Our target is a bacterial nucleotidyltransferase domain-containing protein.

Here is its sequence: MVPDETNAAVTGLDEEELSQLQALFSSYPEIRKIILFGSRAKGTARKNSDIDLAVDGLESTLKIESLAMELDELPLPYHFDLQAMRTINNRSLLEHIERVGIVIYLGQTNYSPK

And here is the starting nanobody, with residues numbered sequentially along the chain: QVQLQESGGGLVQAGGSLRLSCAASGSTSGIIAVGWYRQAPGKLRELVAAISIGGRTKYADSVKGRFTISRDNAKNTVYLQMNSLKAEDTAVYYCNAVALEDGPVYEYWGQGTQVTVSS

This is the structural model for those sequences.
């Protein structure tokens, strides 16, 4: 699992807020990882900056939209912008995520034999 | 277990309207979102509209302003009101639900209902 101290430093969320995110993400076992990108990942965020997230592993479009809507419905004072890695077509954005993206959630590496 | 039953499909003239219904039964208390997909011949299935338990909605760009998704919680039914229909809207429409009951989020599908828009 990704260390909690690292996630707090990069997201600006406290431990209770991060716990709410992790509980939500864990309800989708297909998620391989959640990657923070954008200004918060670069360290240039303002206090009102979006929390930009990319999800890897979630294939169902309704599940992606459900997760996005659930993020927006959390009782937190943040705006989350969720995108699925598979649907990102902007090369500049993909290169940004690869270069500066920070994994803030790793899915269960359940029993997945070679 | 959630069962989904679509209805309301049919043949309609371009510019016309249809209302699709998706009635949910079984363990419906765990439903967190319901969506409508469509699949035209030779095309990939696409999400057209979705509604969450909290009332948030999302629409594909191709249907914004023409389609409205809504929910009647007392009837466990989600509706897709389709106005200003175009030939391009011809497809099989599928109801799709995601639910959290006893662990992970599960996905459920209806059998589909045909919508045909004649020009």
């Amino acid at each position: 699992m990704v260390p909690d101290e690292t996630n707090a430093a990069v997201t600006g969320l406290d431990e209770e807020e991060l716990s709410q995110l992790q509980a939500l993400f864990s309800s989708y076992p297909e998620i391989r990882k959640i990657i923070l990108f954008g200004s918060r990942a670069k360290g240039t965020a303002r206090k009102n900056s979006d929390i930009d997230l990319a999800v890897d592993g979630l294939e169902s479009t309704l599940k992606i939209e459900s997760l996005a809507m659930e993020l927006d419905e959390l009782p937190l004072p943040y705006h989350f912008d969720l995108q699925a890695m598979r649907t990102i077509n902007n090369r500049s954005l993909l290169e940004h995520i690869e270069r500066v993206g920070i994994v803030i959630y790793l899915g269960q590496t359940n029993y997945s034999p070679k | 277990q959630v069962q989904l039953q679509e209805s309301g499909g049919g043949l309609v003239q371009a510019g016309g309207s249809l209302r699709l219904s998706c009635a949910a039964s079984g363990s419906t208390s765990g439903i967190i979102a319901v969506g409508w997909y469509r699949q035209a011949p030779g095309k990939l299935r696409e999400l057209v509209a979705a509604i969450s338990i909290g009332g948030r909605t999302k629409y594909a760009d191709s249907v914004k302003g023409r389609f409205t998704i809504s929910r009647d919680n007392a009837k466990n039914t989600v509706y897709l009101q389709m106005n200003s229909l175009k030939a391009e809207d011809t497809a099989v429409y599928y109801c799709n639900a995601v639910a959290l009951e006893d662990g992970p989020v599960y996905e459920y599908w209806g059998q589909g209902t045909q919508v045909t828009v004649s020009s």

Every structure and every shift in binding that follows comes from computation, not from experiment.

We begin in the nanobody's CDR3, with V to L at position 98. The valine rests against the target's L62. This edit outperforms the starting design in silico, and the variant becomes the current lead. The leucine keeps L62 and also reaches the target's K63. Its extra length probably lets it cover more nonpolar surface, since the stem of a lysine is hydrocarbon too.

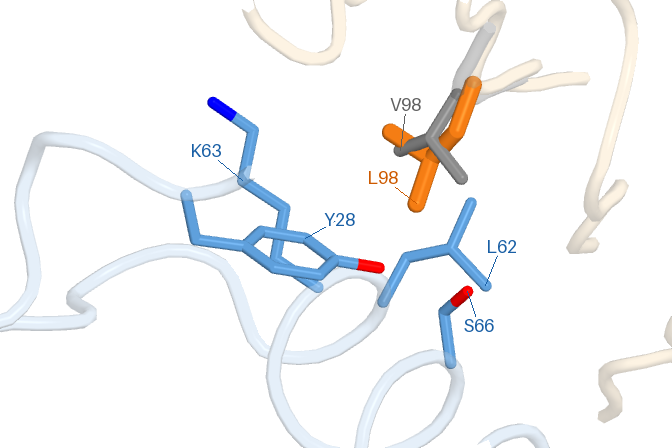
V to L at position 98, with the old side chain in gray, the new one in orange, and the target's Y28, L62, K63 and S66 in blue. Each close-up shows one of several predicted models, with close polar atoms joined by dashes; the discussion ignores those that don't recur across predictions.

Next comes G to P at position 35, in CDR1, where the glycine just grazes the target's L62. The variant underperforms badly in silico, and the model cannot place it on the target with any confidence. Proline restricts the backbone and has no amide hydrogen to donate, so it may disturb the strand that supports this face of the nanobody.

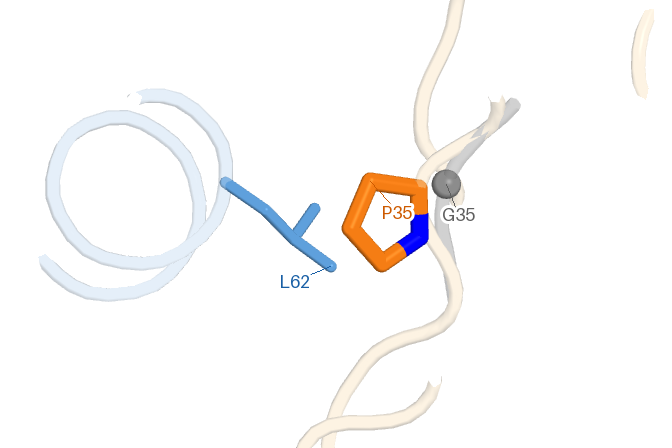
G to P at position 35, shown with the target's L62.

Back in CDR3, we try E to N at position 107. The glutamate was hydrogen-bonded to the target's S60 in the starting design, though in the current lead it only brushes S60 and K63. In silico, this one underperforms by a wide margin. Asparagine brushes the same residues, so the contacts don't explain the drop. One possibility is that a negative charge near the target's K63 helps even without close contact.

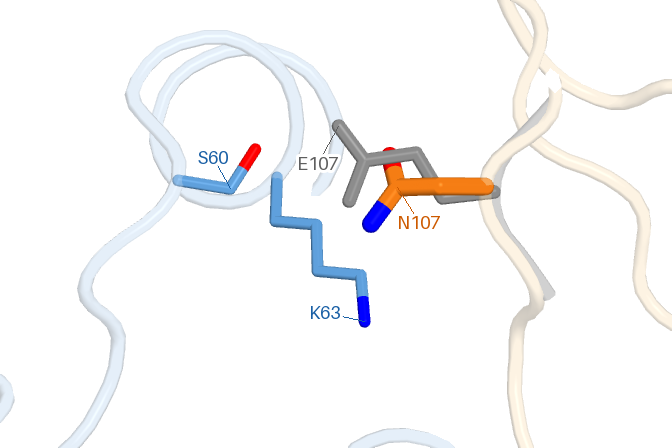
E to N at position 107, near the target's S60 and K63.

The next round takes L to Y at position 98, replacing the leucine that lies against the target's L62 and K63. The result underperforms the current lead severely in silico. No reliable binding arrangement emerges, and a reasonable guess is that the broad, rigid ring needs more room than this spot offers.

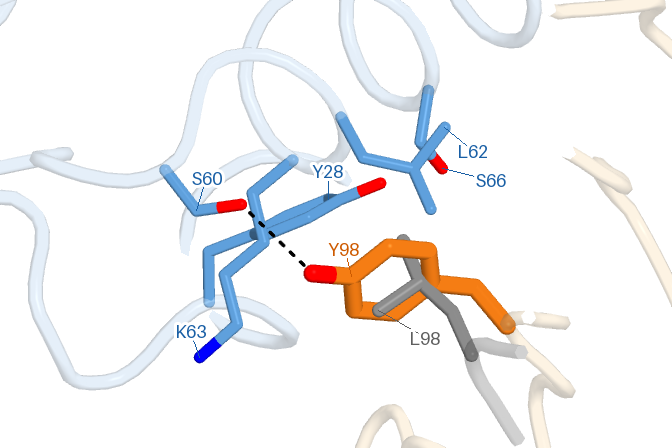
L to Y at position 98, with the target's Y28, S60, L62, K63 and S66.

Now consider D to L at position 102, a CDR3 residue with no lasting contact with the target. The variant ties with the current lead in silico, so we keep the aspartate. Leucine finds no partner either. Trading a charge for a hydrophobic group presumably matters little when neither one meets the target.

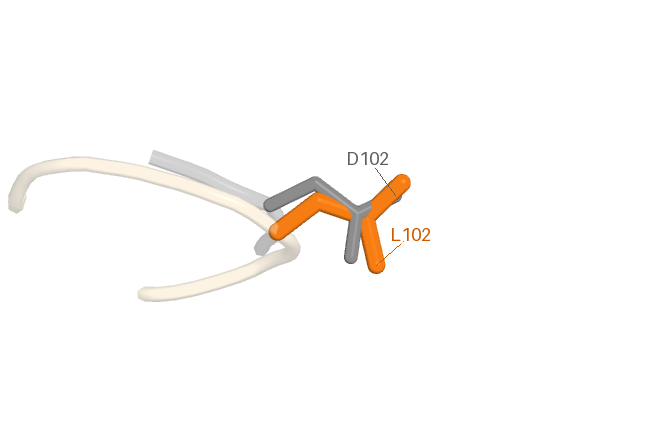
D to L at position 102, with no target residue near enough to draw.

We move to CDR2 for G to Y at position 54. The glycine sits at the fringe of the target's E73. In silico the two designs perform about equally, and the lead stands. The tyrosine does settle against E73, but the nanobody's S52 loses its hydrogen bond to that same glutamate. The gain and the loss may simply cancel.

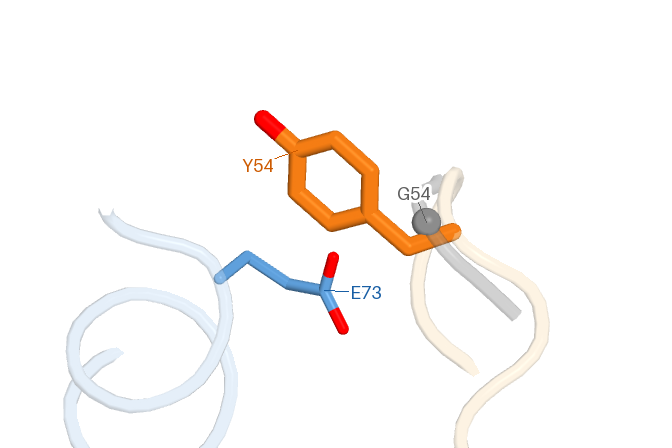
G to Y at position 54, beside the target's E73.

Then we have V to T at position 105, in CDR3. This valine nestles against the target's S27 and Y28, and its backbone forms a hydrogen bond with the backbone of S27. The edit underperforms in silico. Threonine holds on to Y28 but loses S27, hydrogen bond included. The two side chains have nearly the same shape, which suggests that a nonpolar group here helps seat the backbone against the target.

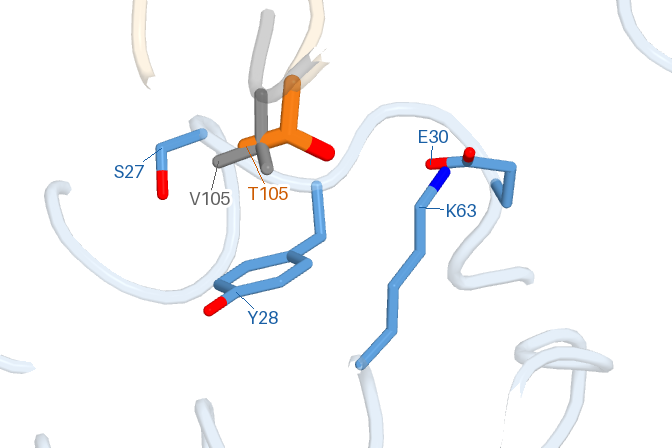
V to T at position 105, with the target's S27, Y28, E30 and K63.

Our next edit is G to K at position 54, again replacing the glycine that skims the target's E73. It neither outperforms nor underperforms the current lead in silico. The lysine lies against E73, but no salt bridge appears. Opposite charges may gain little here because the edge of an interface tends to stay exposed to water.

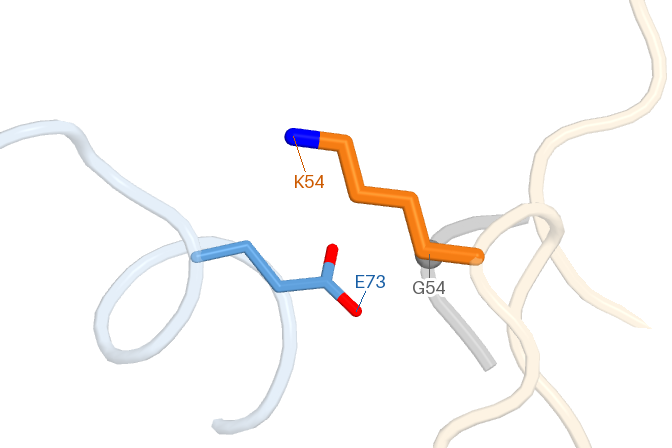
G to K at position 54, next to the target's E73.

In CDR1, we turn to V to P at position 34. The valine has only a glancing contact with the target's L62. This variant heavily underperforms in silico. The nanobody adopts a different pose, in which the proline has no consistent contact with the target. A residue at this position usually faces into the nanobody's core, so the likely trouble is a distorted scaffold beneath the binding loops.

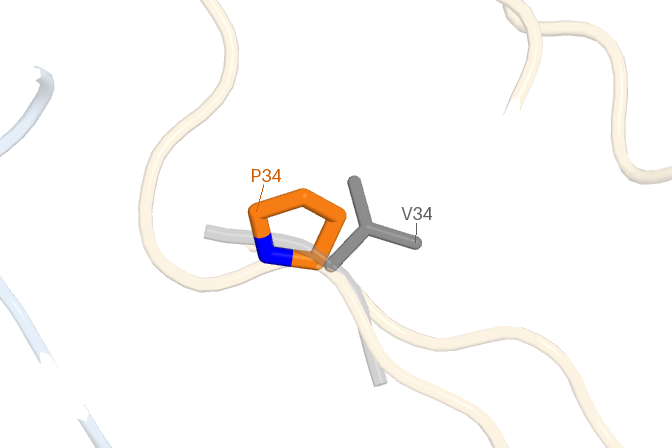
V to P at position 34, with no target residue within drawing range.

Now we take L to I at position 98, exchanging the leucine on the target's L62 and K63 for its isomer. In silico, it underperforms dramatically. Yet isoleucine keeps those partners and adds the target's S66, so the contacts alone give no explanation. It branches closer to the backbone than leucine does, but so did the original valine. Perhaps that branching and the extra carbon together make an awkward fit.

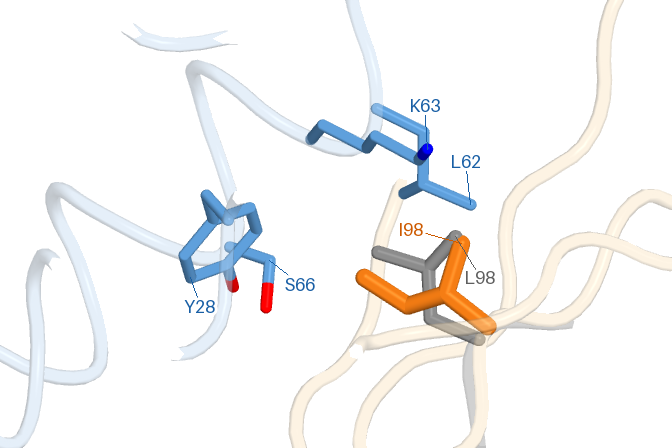
L to I at position 98, among the target's Y28, L62, K63 and S66.

The following round brings V to E at position 105, where the valine contacts the target's S27 and Y28 and shares a backbone hydrogen bond with S27. The glutamate version underperforms by a long way in silico. It makes no sustained contact with the target, and the nanobody's neighboring P104 comes away from the target's P29. Taken with the threonine result, this suggests that the patch disfavors polar side chains, and a charged one especially.

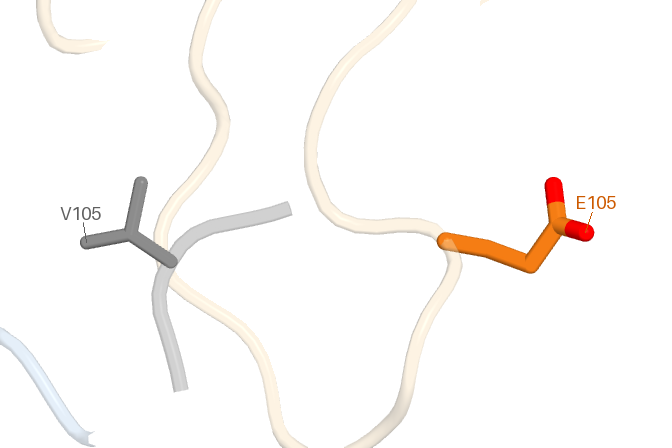
V to E at position 105, with no target residue close enough to show.

One step along CDR3 is P to A at position 104. The proline leans on the target's P29. Here the variant outperforms the current lead in silico, and it takes over as the design we build on. Alanine touches the same P29, so no new partner accounts for the gain. Removing the proline ring may free the loop to sit more comfortably while a small nonpolar group preserves the contact.

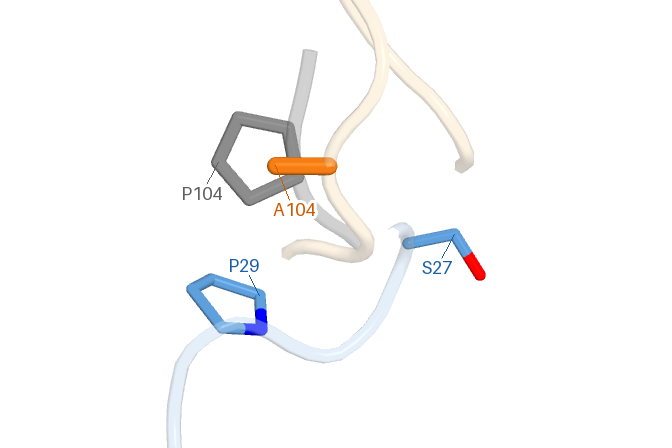
P to A at position 104, with the target's S27 and P29.

With L98 and A104 in place, we try G to A at position 54, where the glycine still lightly touches the target's E73. Performance in silico is essentially unchanged, and the glycine stays. The alanine rests on E73. Elsewhere, the nanobody's V105 gains a backbone hydrogen bond to the target's K63, and its Y106 meets the target's K114. None of this brings a clear benefit, and position 54 seems indifferent to these quite different side chains.

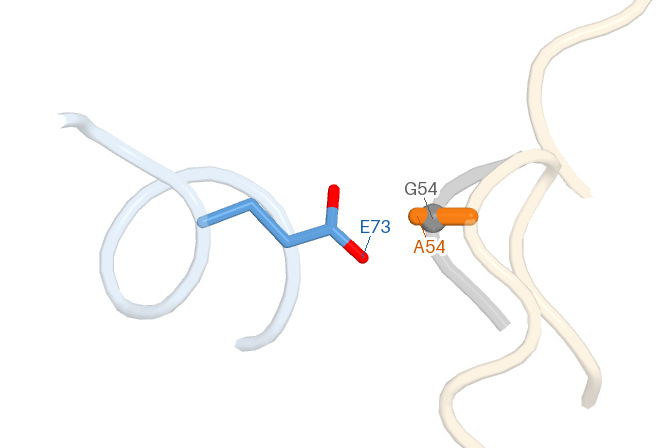
G to A at position 54, alongside the target's E73.

Next is E to Y at position 107, replacing the glutamate that faintly contacts the target's S60 and K63. The edit underperforms sharply in silico, leaving no trustworthy model of the complex. Bulk could contribute, but the much smaller asparagine also fared badly. Both remove the negative charge, which makes that the simpler inference.

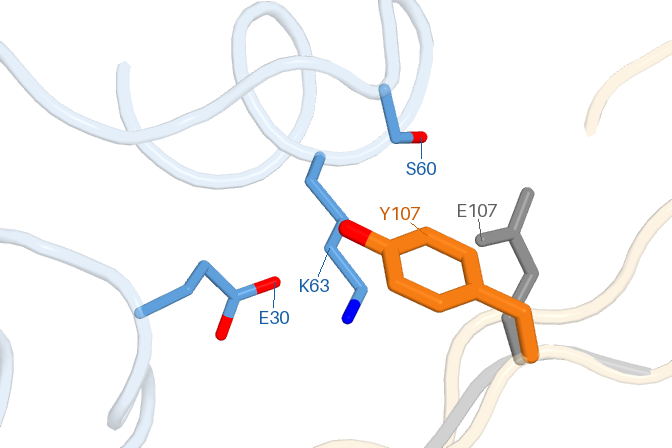
E to Y at position 107, shown with the target's E30, S60 and K63.

We return to CDR1 for I to R at position 32. In the current lead, this isoleucine makes only slight contact with the target's Y28, S66 and E70. The variant comes out level in silico and is not carried forward. Arginine does form a salt bridge with E70. The cost of drawing charged groups out of water and ordering a long side chain may use up what the pairing provides.

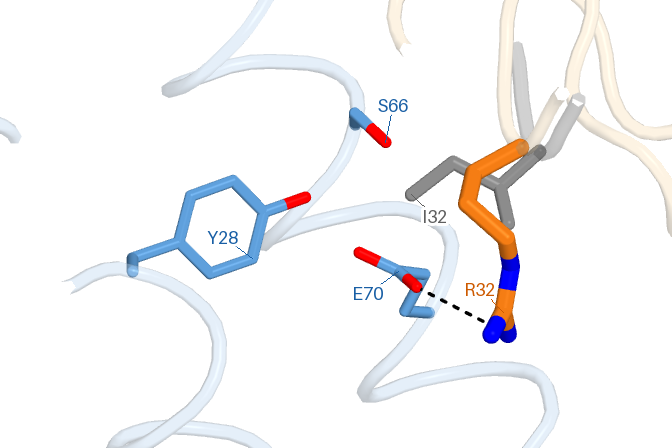
I to R at position 32, with the target's Y28, S66 and E70.

Then comes L to Y at position 98 again, this time with A104 in the nanobody. The leucine still sits against the target's L62 and K63. In silico the tyrosine greatly underperforms, and once more the model finds no convincing placement. Whatever freedom the alanine gives the loop, it apparently does not make room for this ring.

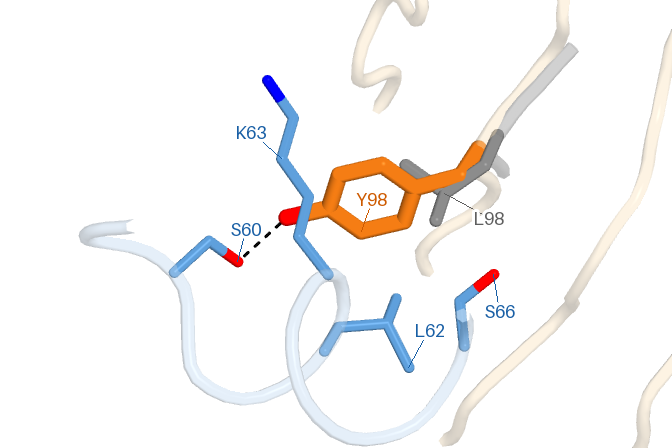
L to Y at position 98, with the target's S60, L62, K63 and S66.

We also try L to F at position 98, giving up the same leucine contacts with the target's L62 and K63. This edit underperforms the current lead drastically in silico, with no dependable bound structure. Phenylalanine is tyrosine without the hydroxyl, so the comparison points to the ring's size and shape as the likely obstacle.

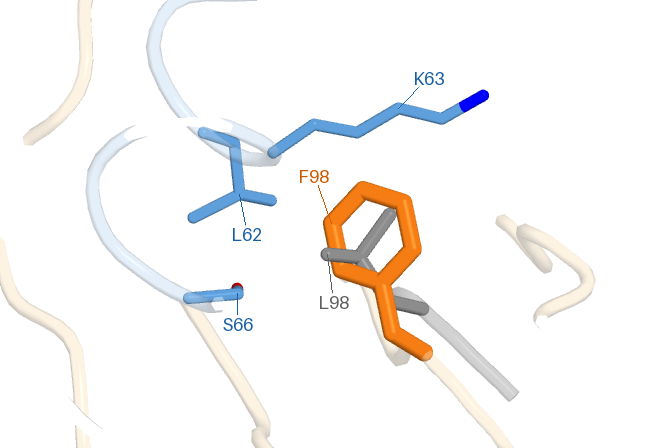
L to F at position 98, near the target's L62, K63 and S66.

In CDR1, we make A to S at position 33, where the alanine just reaches the target's S66. The outcome in silico is a draw, and the lead is unchanged. Serine forms a hydrogen bond with S66, while the nanobody's K58 picks up contact with the target's E65. A hydroxyl can bond to water just as readily, which may be why the new bond adds so little.

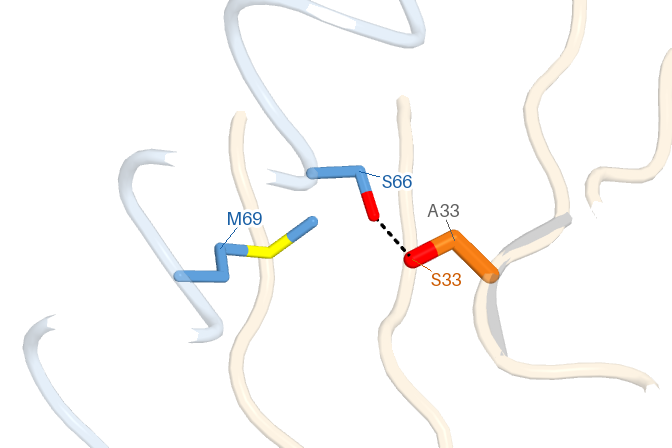
A to S at position 33, with the target's S66 and M69.

That leaves the best design overall with two edits, V to L at position 98 and P to A at position 104. It far outperforms the starting nanobody in silico, and its interface is predicted with confidence.

Here is its sequence: QVQLQESGGGLVQAGGSLRLSCAASGSTSGIIAVGWYRQAPGKLRELVAAISIGGRTKYADSVKGRFTISRDNAKNTVYLQMNSLKAEDTAVYYCNALALEDGAVYEYWGQGTQVTVSS

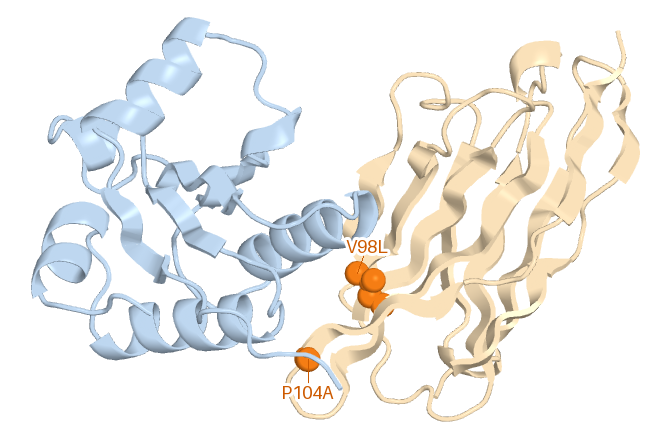
The final complex, with the target in pale blue, the nanobody in pale orange, and the side chains changed at positions 98 and 104 as orange spheres.

So what does this target want from a binder? The predictions favor close packing around the target's L62, on a helix. The nanobody surrounds it with Y37 and L47 from the framework and N96 and L98 from CDR3, and Y37 also hydrogen-bonds to its backbone. Farther along, the nanobody's S52, R56 and K58 cover the target's M69, with S52 hydrogen-bonded to E73 and R56 to the backbone of D72. Apart from L98, none of these residues was varied, so their roles rest on the modelled structure alone.

At the nanobody's position 98, the predictions favor leucine, which spans the target's L62 and K63, over valine, and strongly disfavor isoleucine and the aromatic rings tried. At position 104 they prefer a small alanine to proline against the target's P29. At position 105 they favor nonpolar valine on the target's S27 and Y28, with its backbone hydrogen bond intact. They also favor keeping glutamate at position 107, however light its contacts look.

The things to avoid, in these predictions, are polar or charged replacements at position 105, loss of the acid at 107, and proline at 34 or 35. Positions 32, 33, 54 and 102 tolerate the edits tried, but even a new salt bridge or hydrogen bond brings no clear gain in predicted binding. What the predictions reward is a well-fitted CDR3, with nonpolar side chains of just the size and shape this surface accepts.